# Reshaping an antibody Fv against a Treponema PIN domain nuclease

The starting design was an antibody Fv whose heavy chain (HC) and light chain (LC) sat across a patch of helices and loops on a PIN domain nuclease from Treponema sp. All structures and binding outcomes here were computational predictions, not experimental measurements.

Target: MIFVLDASAAFEVAFNRPRADKYRTLLMEADKIIAPHFYINEVSNVLSKYVRGGYINEQNAQLTLALMLQYVDEYEDSGENAVESLHEAIHLNHPAYDMYYFTLARRNAATLLTEDTALAQLAKEQGVFLA

Starting design: VH: EVQLQQSGPELVQPGASVKISCKTSGYILTFFIMHWVKQSHGKSLEWIGGISQQDGETSYKQSFKDKATLTVDKSSSTAYMELNSLTSEDSAVYYCATFFYDYWGQGTLVTVSA VL: DILLTQSPAILSVSPGERVSFSCRASQSIDDDLHWFQQRINGSPRLLIEYASKSASGIPSRFSGSGSGTDFTLTINSVESEDIADYYCQQARKIPLTFGSGTKLEIK

Co-folded model of the target and the binder:
């Protein structure tokens, strides 16, 4: 089974949030875990907020970044689904950033792993598999 | 179950020192910075400082730099705050917390009596 | 240091009423503001993180709004268990700072 990993689900695992065990099980059973390159940008941005807010220090953020990048087996080049993602963002009235995850999941018949309720609801409405 | 367990209340003389412990019952919490917060009676919460439980790196509010010393013992998953040269102004409840996911200790009452 | 000014100091309302708590920052902190509840004899409890995101297990009657310098915590229908002190905290930069608090009383 192929999973598309959203940053929100990855943070559940990395920081042992309430649904961490669900995602760990799925990640360990997966045939392949994929994500758009934007995943890296999102993870970096959230970790920077955690350091500025005093949750973790910079060394732990760097270690966590390295760990979270290893959750993903293959990163999809955003140029390959950019036109489709822009189209869906316009027609589904949703932020383009999320459409890279959405279109990647659809293109691969993959199950989307996300804690973002708006993205999850959109995936359900459009017939994209959710975990 | 994950929780932060602090040492019990302290009644001490002016000029003495006290060392408060904060034990983590959960492997994940040692990844986070342990913060220490003071709350005097009828007053707001005041951040004292924080310590990385992994590498011991500290930061302090300037007013506490000469008052508080933060340490960790990684082998016991326990963080410590030592308050020195105690005065009546140091009488307060002291909390340890990771802030992330809302893990707070139960508080340690320190009473400095003449 | 980033000063957080909370107002009013005391809110006294009847059960079922809508109540709002104000927190103003001395400089922009984007959405790096958290709200805590502290019941008598209890430890602080996170209600809202990053201005508007509800913490895990928090009743839906609690909501947060604002960005920049002006932030609001709202309880849309106050219950007797909501009797507590409420604090805002900025997480934009060290030293971390808390507001002076607002006490909620139920008539």
């Amino acid at each position: 089974m192929i999973f598309v990993l959203d940053a929100s689900a990855a943070f559940e695992v990395a920081f042992n949030r309430p649904r961490a065990d669900k995602y760990r099980t799925l990640l360990m059973e997966a045939d392949k875990i994929i994500a758009p390159h934007f995943y890296i940008n999102e993870v970096s941005n959230v970790l920077s907020k955690y350091v500025r807010g005093g949750y973790i220090n910079e060394q732990n953020a760097q270690l966590t970044l390295a760990l979270m990048l290893q959750y993903v087996d293959e990163y999809e080049d955003s140029g390959e689904n950019a036109v489709e993602s822009l189209h869906e963002a316009i027609h589904l009235n949703h932020p383009a950033y999320d459409m890279y995850y959405f279109t990647l999941a659809r293109r691969n018949a993959a199950t989307l792993l996300t804690e973002d309720t708006a993205l999850a609801q959109l995936a359900k409405e459009q017939g994209v598999f959710l975990a | 179950e994950v929780q932060l367990q602090q040492s019990g209340p302290e009644l001490v003389q002016p000029g003495a020192s006290v060392k408060i412990s904060c034990k983590t019952s959960g492997y994940i919490l040692t990844f986070f910075i342990m913060h220490w917060v003071k709350q005097s009676h009828g007053k707001s919460l005041e951040w004292i400082g924080g310590i990385s439980q992994q590498d011991g790196e500290t930061s302090y509010k300037q007013s506490f730099k000469d008052k508080a010393t933060l340490t960790v013992d990684k082998s016991s998953s326990t963080a410590y705050m030592e308050l020195n040269s105690l005065t009546s102004e140091d009488s307060a409840v002291y909390y340890c917390a990771t802030f992330f996911y809302d893990y707070w200790g139960q508080g340690t009452l320190v009473t400095v009596s003449a | 240091d980033i000063l957080l000014t909370q107002s009013p100091a005391i809110l006294s309302v009847s059960p079922g009423e809508r109540v709002s708590f104000s927190c103003r920052a001395s400089q922009s902190i984007d959405d790096d503001l958290h709200w805590f509840q502290q019941r008598i004899n209890g430890s602080p409890r996170l209600l809202i993180e990053y201005a508007s995101k509800s913490a895990s297990g928090i009743p839906s009657r609690f909501s947060g709004s604002g960005s920049g310098t002006d932030f609001t915590l709202t309880i849309n229908s106050v219950e007797s268990e909501d009797i507590a002190d409420y604090y805002c905290q900025q997480a934009r930069k060290i030293p971390l700072t808390f507001g002076s608090g607002t006490k909620l009383e139920i008539k």

Numbering is sequential along each chain. Binder residues carry HC or LC, and those with no chain label belong to the target.

Target Tyr55 lay at the centre, surrounded by HC Ile33, HC Phe99, HC Phe100 and LC Tyr50, and hydrogen-bonded to LC His34. On one side, HC aromatic rings covered Phe15. On the other, LC Asp31 and LC Asp32 formed salt bridges with Lys49. Like charges also met, with LC Lys53 near Arg17 and LC Arg92 near Arg52.

## HC Asp55 to Asn, LC His34 to Leu

Both original residues made hydrogen bonds, HC Asp55 to target Asn57 and LC His34 to target Tyr55. The calculation strongly disfavored this variant. It yielded no reliable pose, so contacts could not explain the result, although leucine cannot hydrogen-bond as histidine does.

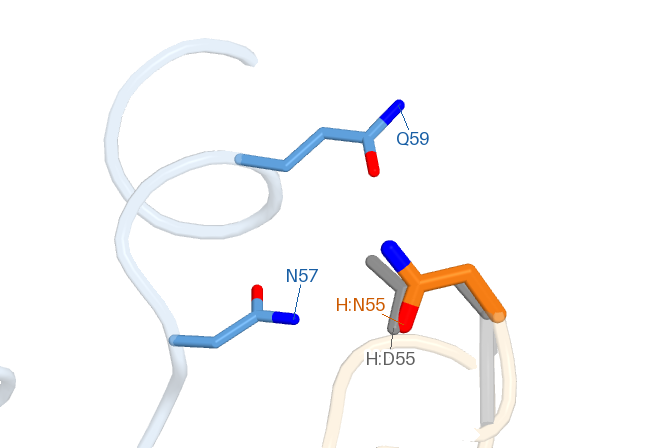
HC Asp55 to Asn, laid onto the earlier pose, with the old side chain gray, the new one orange, and target Asn57 and Gln59 blue. These views use one predicted model apiece and draw its polar contacts as dashes; the discussion ignores those that don't recur across predictions.

## HC Phe31 to Leu, HC Phe99 to Trp

HC Phe31 rested against Phe15, Ile56 and Asn60, and HC Phe99 against Tyr55. The pair of mutations was predicted to be tolerated, but the start remained the running best. Leucine held only Asn60, and tryptophan found no lasting partner. Added contacts, including a salt bridge between LC Glu49 and Arg17, may have compensated.

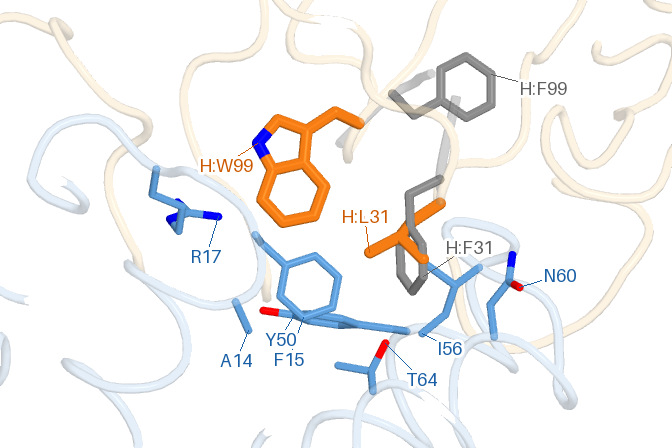
HC Phe31 to Leu and HC Phe99 to Trp, with target Phe15, Ile56 and Asn60.

## HC Phe31 to Asn, HC Tyr101 to Thr, LC Ser56 to Thr, LC Ala91 to Gly

Both HC rings covered Phe15, LC Ser56 grazed Pro18, and the LC Ala91 backbone hydrogen-bonded to Gly53. This variant was predicted to bind more weakly. Its placement was uncertain, so lost cover over Phe15 was only a possible cause.

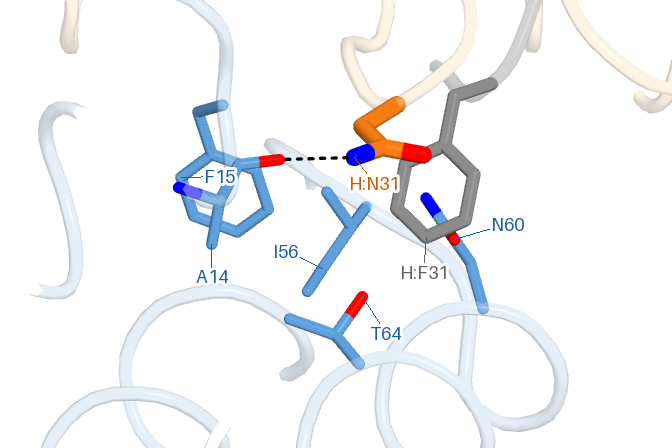
HC Phe31 to Asn, with target Phe15, Ile56 and Asn60.

## HC Phe99 to Glu, LC Ala91 to Ser

HC Phe99 lay against Tyr55, while LC Ala91 met Gly53 backbone to backbone. The modelled interface improved, and this became the running best.

Serine kept the backbone bond and added packing against Tyr55, which the glutamate only brushed. Elsewhere, HC Asp102 and LC Glu49 formed salt bridges with Arg17, while HC Phe31 loosened. Better charge pairing around Arg17 plausibly helped, but neither mutation could be credited alone.

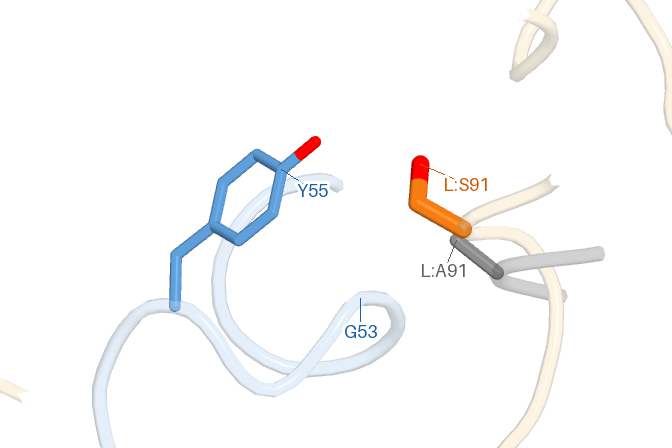
LC Ala91 to Ser, with target Gly53 and Tyr55.

## LC Ile94 to Leu, LC Leu96 to Thr

LC Ile94 only skimmed Arg52 and Gly54, and LC Leu96 hardly reached Gly53. The mutations were predicted to be advantageous, and both were carried forward.

The new leucine settled against Gly53 and Gly54, while threonine made no persistent contact. Tyr55 also gained packing from HC Tyr101 and a hydrogen bond from LC Ser91. Glycines leave the backbone exposed, and leucine, branching farther out than isoleucine, may have fitted that surface better.

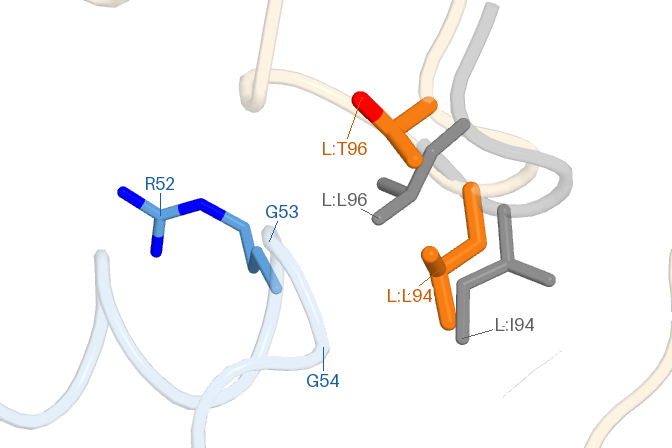
LC Ile94 to Leu and LC Leu96 to Thr, with target Arg52, Gly53 and Gly54.

## LC Ser56 to Tyr, LC Lys93 to Trp

LC Ser56 now touched Pro18 and Arg19, and LC Lys93 grazed Arg52. The modelled interface deteriorated. Tyrosine kept the serine's partners, but tryptophan found none, and neighbouring LC Leu94 came off the target glycines. The bulky ring may have disturbed that loop.

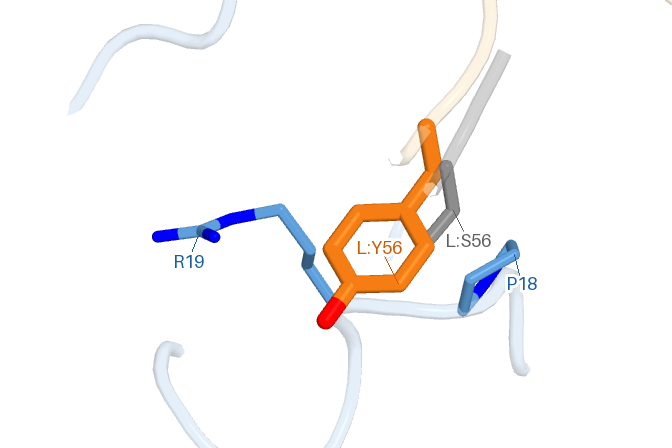
LC Ser56 to Tyr, with target Pro18 and Arg19.

## HC Ser52 to Asp, HC Tyr103 to Asn, LC His34 to Ser, LC Ser56 to Tyr

HC Ser52 brushed Asn57, HC Tyr103 and LC Ser56 bordered Pro18, and LC His34 hydrogen-bonded to Tyr55. Weaker binding was predicted. Aspartate gained hydrogen bonds to Asn57 and Asn60, but the short LC Ser34 no longer reached Tyr55. That central loss may have outweighed the gains.

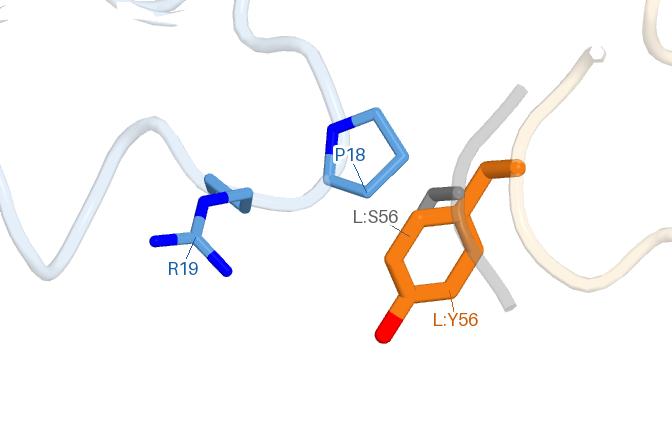
LC Ser56 to Tyr in this variant, with target Pro18 and Arg19.

## HC Phe31 to Thr, HC Phe100 to Glu

HC Phe31 lightly touched Phe15 and Asn60, whereas HC Phe100 nestled among target Phe15, Arg17, Tyr50 and Tyr55. The pair was predicted to be severely damaging.

Glutamate paired with Arg17 and hydrogen-bonded to target Tyr50, but left Phe15, and Arg17 lost its bridges to HC Asp102 and LC Glu49. Burying a charge among aromatic rings probably cost more than the new bonds repaid.

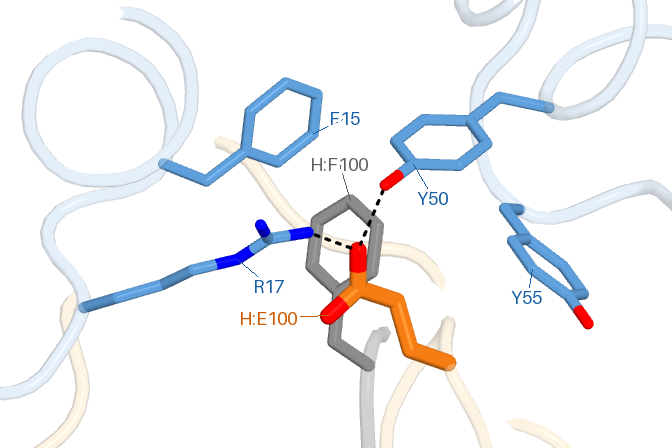
HC Phe100 to Glu, with target Phe15, Arg17, Tyr50 and Tyr55.

## HC Phe31 to Ile, HC Asp55 to Asn, HC Glu99 to Ala, LC Asp32 to Pro

HC Phe31 skimmed Phe15, HC Asp55 skimmed Asn57 and Gln59, HC Glu99 lay against Tyr55, and LC Asp32 paired with Lys49. The calculation disfavored the combination. Isoleucine packed against Phe15, asparagine bonded to Gln59, and alanine retained Tyr55. However, proline gave up Lys49 and HC Asp102 released Arg17, so lost salt bridges were a plausible cause.

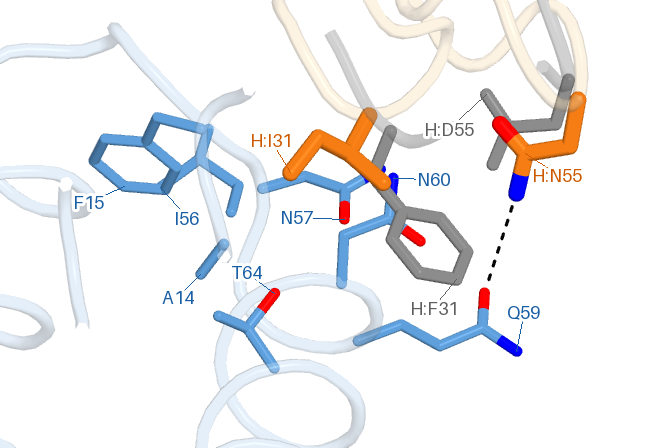
HC Phe31 to Ile and HC Asp55 to Asn, with target Phe15, Asn57, Gln59 and Asn60.

## HC Leu29 to Phe, HC Glu99 to Asp, HC Tyr101 to Phe, LC Glu49 to Gln

HC Leu29 touched Asn16, HC Glu99 and HC Tyr101 flanked Tyr55, and the framework residue LC Glu49 bridged to Arg17. Here the modelled interface deteriorated. The HC replacements kept their partners, but neutral glutamine let go of Arg17, and packing around Pro18 fell away. Removing that charge may have loosened this target loop.

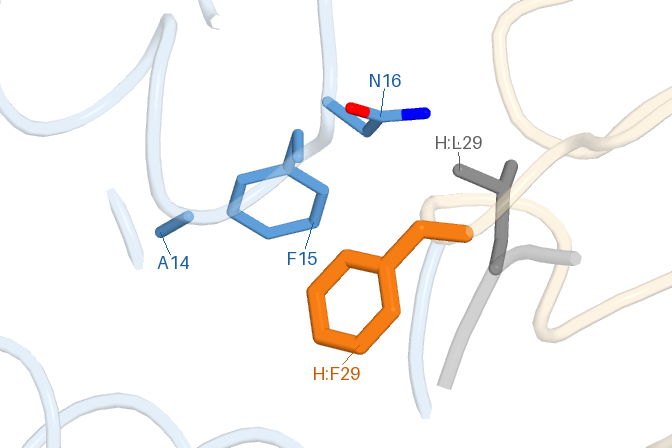
HC Leu29 to Phe, with target Ala14, Phe15 and Asn16.

## HC Leu29 to Val, LC Ser56 to Trp

HC Leu29 met Asn16, and LC Ser56 met Pro18 and Arg19. Predicted binding was essentially unchanged, so the running best stood. Valine lost Asn16 and tryptophan kept the serine's partners, suggesting that these positions had some freedom in size.

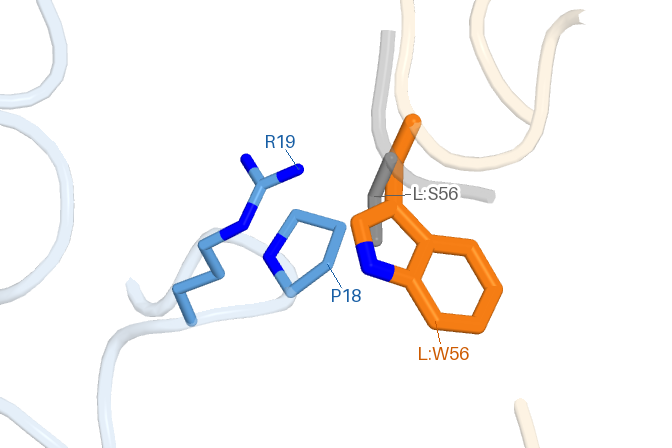
LC Ser56 to Trp, with target Pro18 and Arg19.

## HC Phe31 to Tyr, HC Ile33 to Leu, HC Ser52 to Ala, LC Glu49 to Lys

HC Phe31 and HC Ser52 made glancing contacts, HC Ile33 lay against Tyr55 and Ile56, and LC Glu49 paired with Arg17. This variant was predicted to bind far more weakly.

The pose shifted. Leucine retained its neighbours and tyrosine met Asn60, but alanine and lysine had no stable partners, and HC Phe100 left Phe15 and Arg17. Repulsion between lysine and Arg17 may have contributed, even though HC Glu99 picked up that arginine.

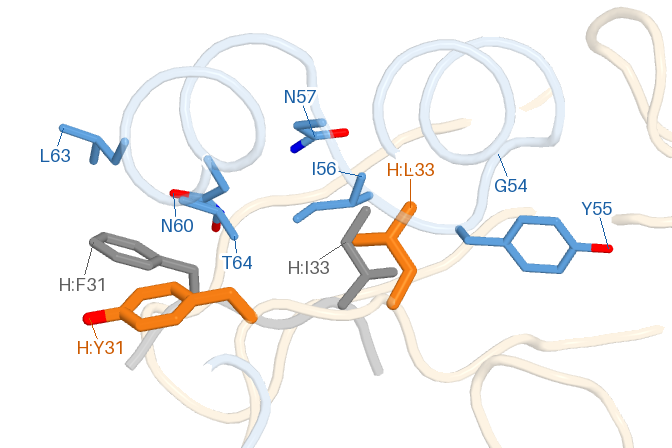
HC Ile33 to Leu and HC Phe31 to Tyr, with target Tyr55, Ile56 and Asn60.

## HC Tyr27 to Asp, HC Phe100 to Ile

HC Tyr27 leaned on Asn16, and HC Phe100 filled its largely aromatic pocket. Together the mutations were predicted to be damaging. Aspartate lost Asn16, while isoleucine kept target Arg17, Tyr50 and Tyr55 but missed Phe15. As with glutamate earlier, this suggested that spanning the pocket took a ring.

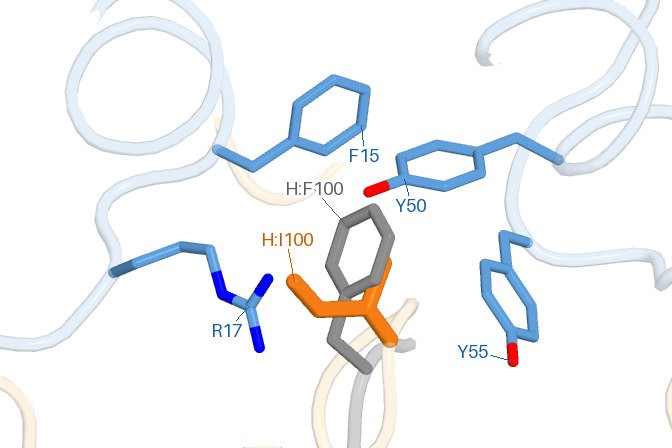
HC Phe100 to Ile, with target Phe15, Arg17, Tyr50 and Tyr55.

## HC Tyr27 to Phe, HC Gln54 to Tyr, HC Asp102 to Ser, LC Lys93 to Arg

HC Tyr27 touched Asn16 and HC Asp102 bridged to Arg17, while HC Gln54 grazed Asn60 and LC Lys93 grazed Arg52. The set was predicted to be tolerated, without displacing the running best. The glancing contacts persisted, but phenylalanine and serine disengaged. Perhaps LC Glu49 sufficed for Arg17, or a regained hydrogen bond between HC Asp55 and Asn57 compensated.

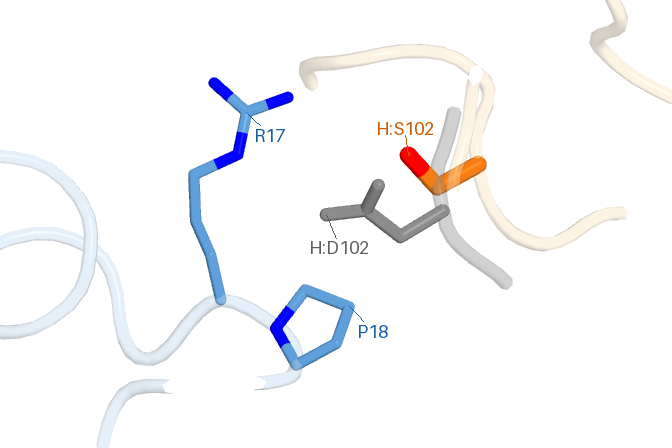
HC Asp102 to Ser, with target Arg17 and Pro18.

## HC Leu29 to Gln, HC Ser52 to His, HC Asp102 to Tyr, LC Ser91 to Trp

HC Leu29 met Asn16, HC Ser52 brushed Asn57, HC Asp102 held Arg17 and Pro18, and LC Ser91 hydrogen-bonded to Tyr55. The variant was heavily disfavored by the calculation, and no dependable pose emerged. Tryptophan might have crowded Tyr55, but there were no contacts to confirm it.

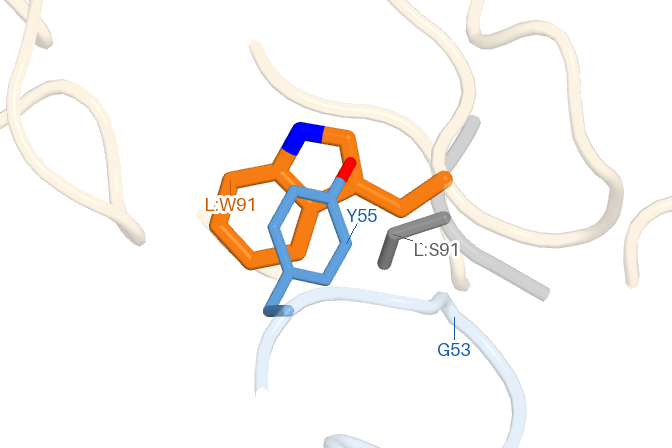
LC Ser91 to Trp, with target Gly53 and Tyr55.

## HC Tyr101 to Phe, LC Leu94 to Pro

HC Tyr101 flanked Tyr55, and LC Leu94 covered Gly53 and Gly54. The modelled interface deteriorated sharply. Phenylalanine stayed against Tyr55, but proline left the glycines and merely grazed Arg52. Its short, rigid ring probably fitted poorly, although a cost from the missing tyrosine hydroxyl could not be excluded.

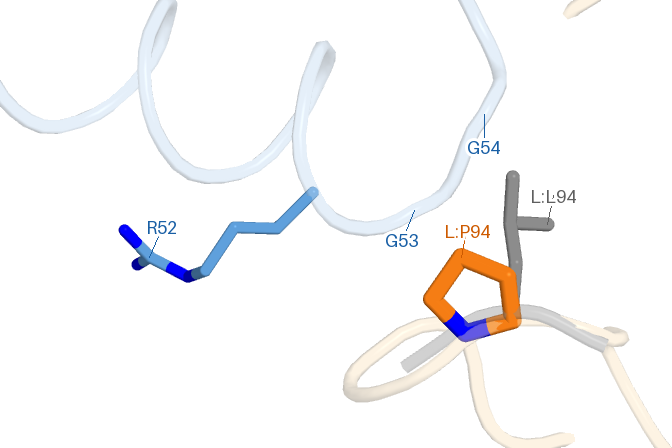
LC Leu94 to Pro, with target Arg52, Gly53 and Gly54.

## HC Phe32 to Gly, HC Ser52 to Asn, HC Gln53 to Arg, LC Asp32 to Glu

HC Phe32 and HC Gln53 had no consistent target partners, HC Ser52 brushed Asn57, and LC Asp32 paired with Lys49. This variant was predicted to bind more tightly and became the running best.

The longer glutamate lay along Lys49 and formed a salt bridge with Arg52, while asparagine hydrogen-bonded to Asn60. Glycine skimmed Tyr55, and the new arginine stayed unengaged. HC Phe31 returned to Phe15 and Ile56, perhaps because glycine let its loop relax, though LC Ser91 lost its hydrogen bond to Tyr55. Reach and flexibility may both have helped, but no mutation was isolated.

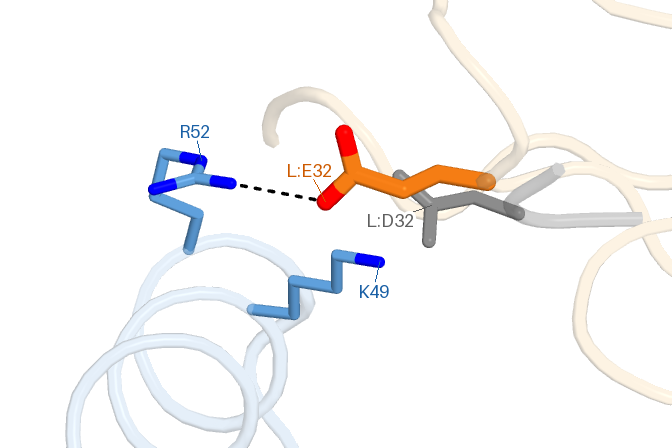
LC Asp32 to Glu, with target Lys49 and Arg52.

## The mutations carried forward

That variant was the overall best, strongly favored over the start by the calculation and modelled with a confident interface. It carried HC Gly32, HC Asn52, HC Arg53 and HC Glu99, together with LC Glu32, LC Ser91, LC Leu94 and LC Thr96.

Final design: VH: EVQLQQSGPELVQPGASVKISCKTSGYILTFGIMHWVKQSHGKSLEWIGGINRQDGETSYKQSFKDKATLTVDKSSSTAYMELNSLTSEDSAVYYCATEFYDYWGQGTLVTVSA VL: DILLTQSPAILSVSPGERVSFSCRASQSIDDELHWFQQRINGSPRLLIEYASKSASGIPSRFSGSGSGTDFTLTINSVESEDIADYYCQQSRKLPTTFGSGTKLEIK

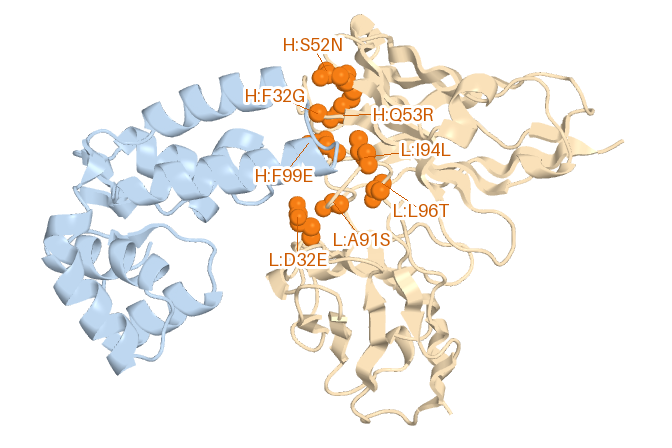
The whole final complex, with the target pale blue, the binder pale orange, and side chains that differ from the start as orange spheres.

## What this target wants from a binder

The predictions favored enclosing target Tyr55, with an aromatic HC Phe100 reaching across to Phe15, a hydrophobic HC Ile33, a hydrogen-bonding LC His34 and a small LC Ser91. Beside that core, they favored LC Leu94 lying over Gly53 and Gly54.

Around the edge, the preferred designs offered acids to the target's basic residues: LC Glu49 for Arg17, LC Asp31 for Lys49 and LC Glu32 for Arg52. Polar groups such as HC Asn52 met Asn60. HC positions 29 and 102 and LC position 56 allowed some substitutions.

The calculations argued against replacing the HC Phe100 ring, removing the LC His34 hydrogen bond, neutralizing or reversing LC Glu49, adding great bulk at LC position 91, or placing proline at LC position 32 or 94. Because every variant combined mutations, these preferences remained inferences. Across the series, new polar contacts were favored only when the packing around Tyr55 and the charge pairing with Arg17 survived.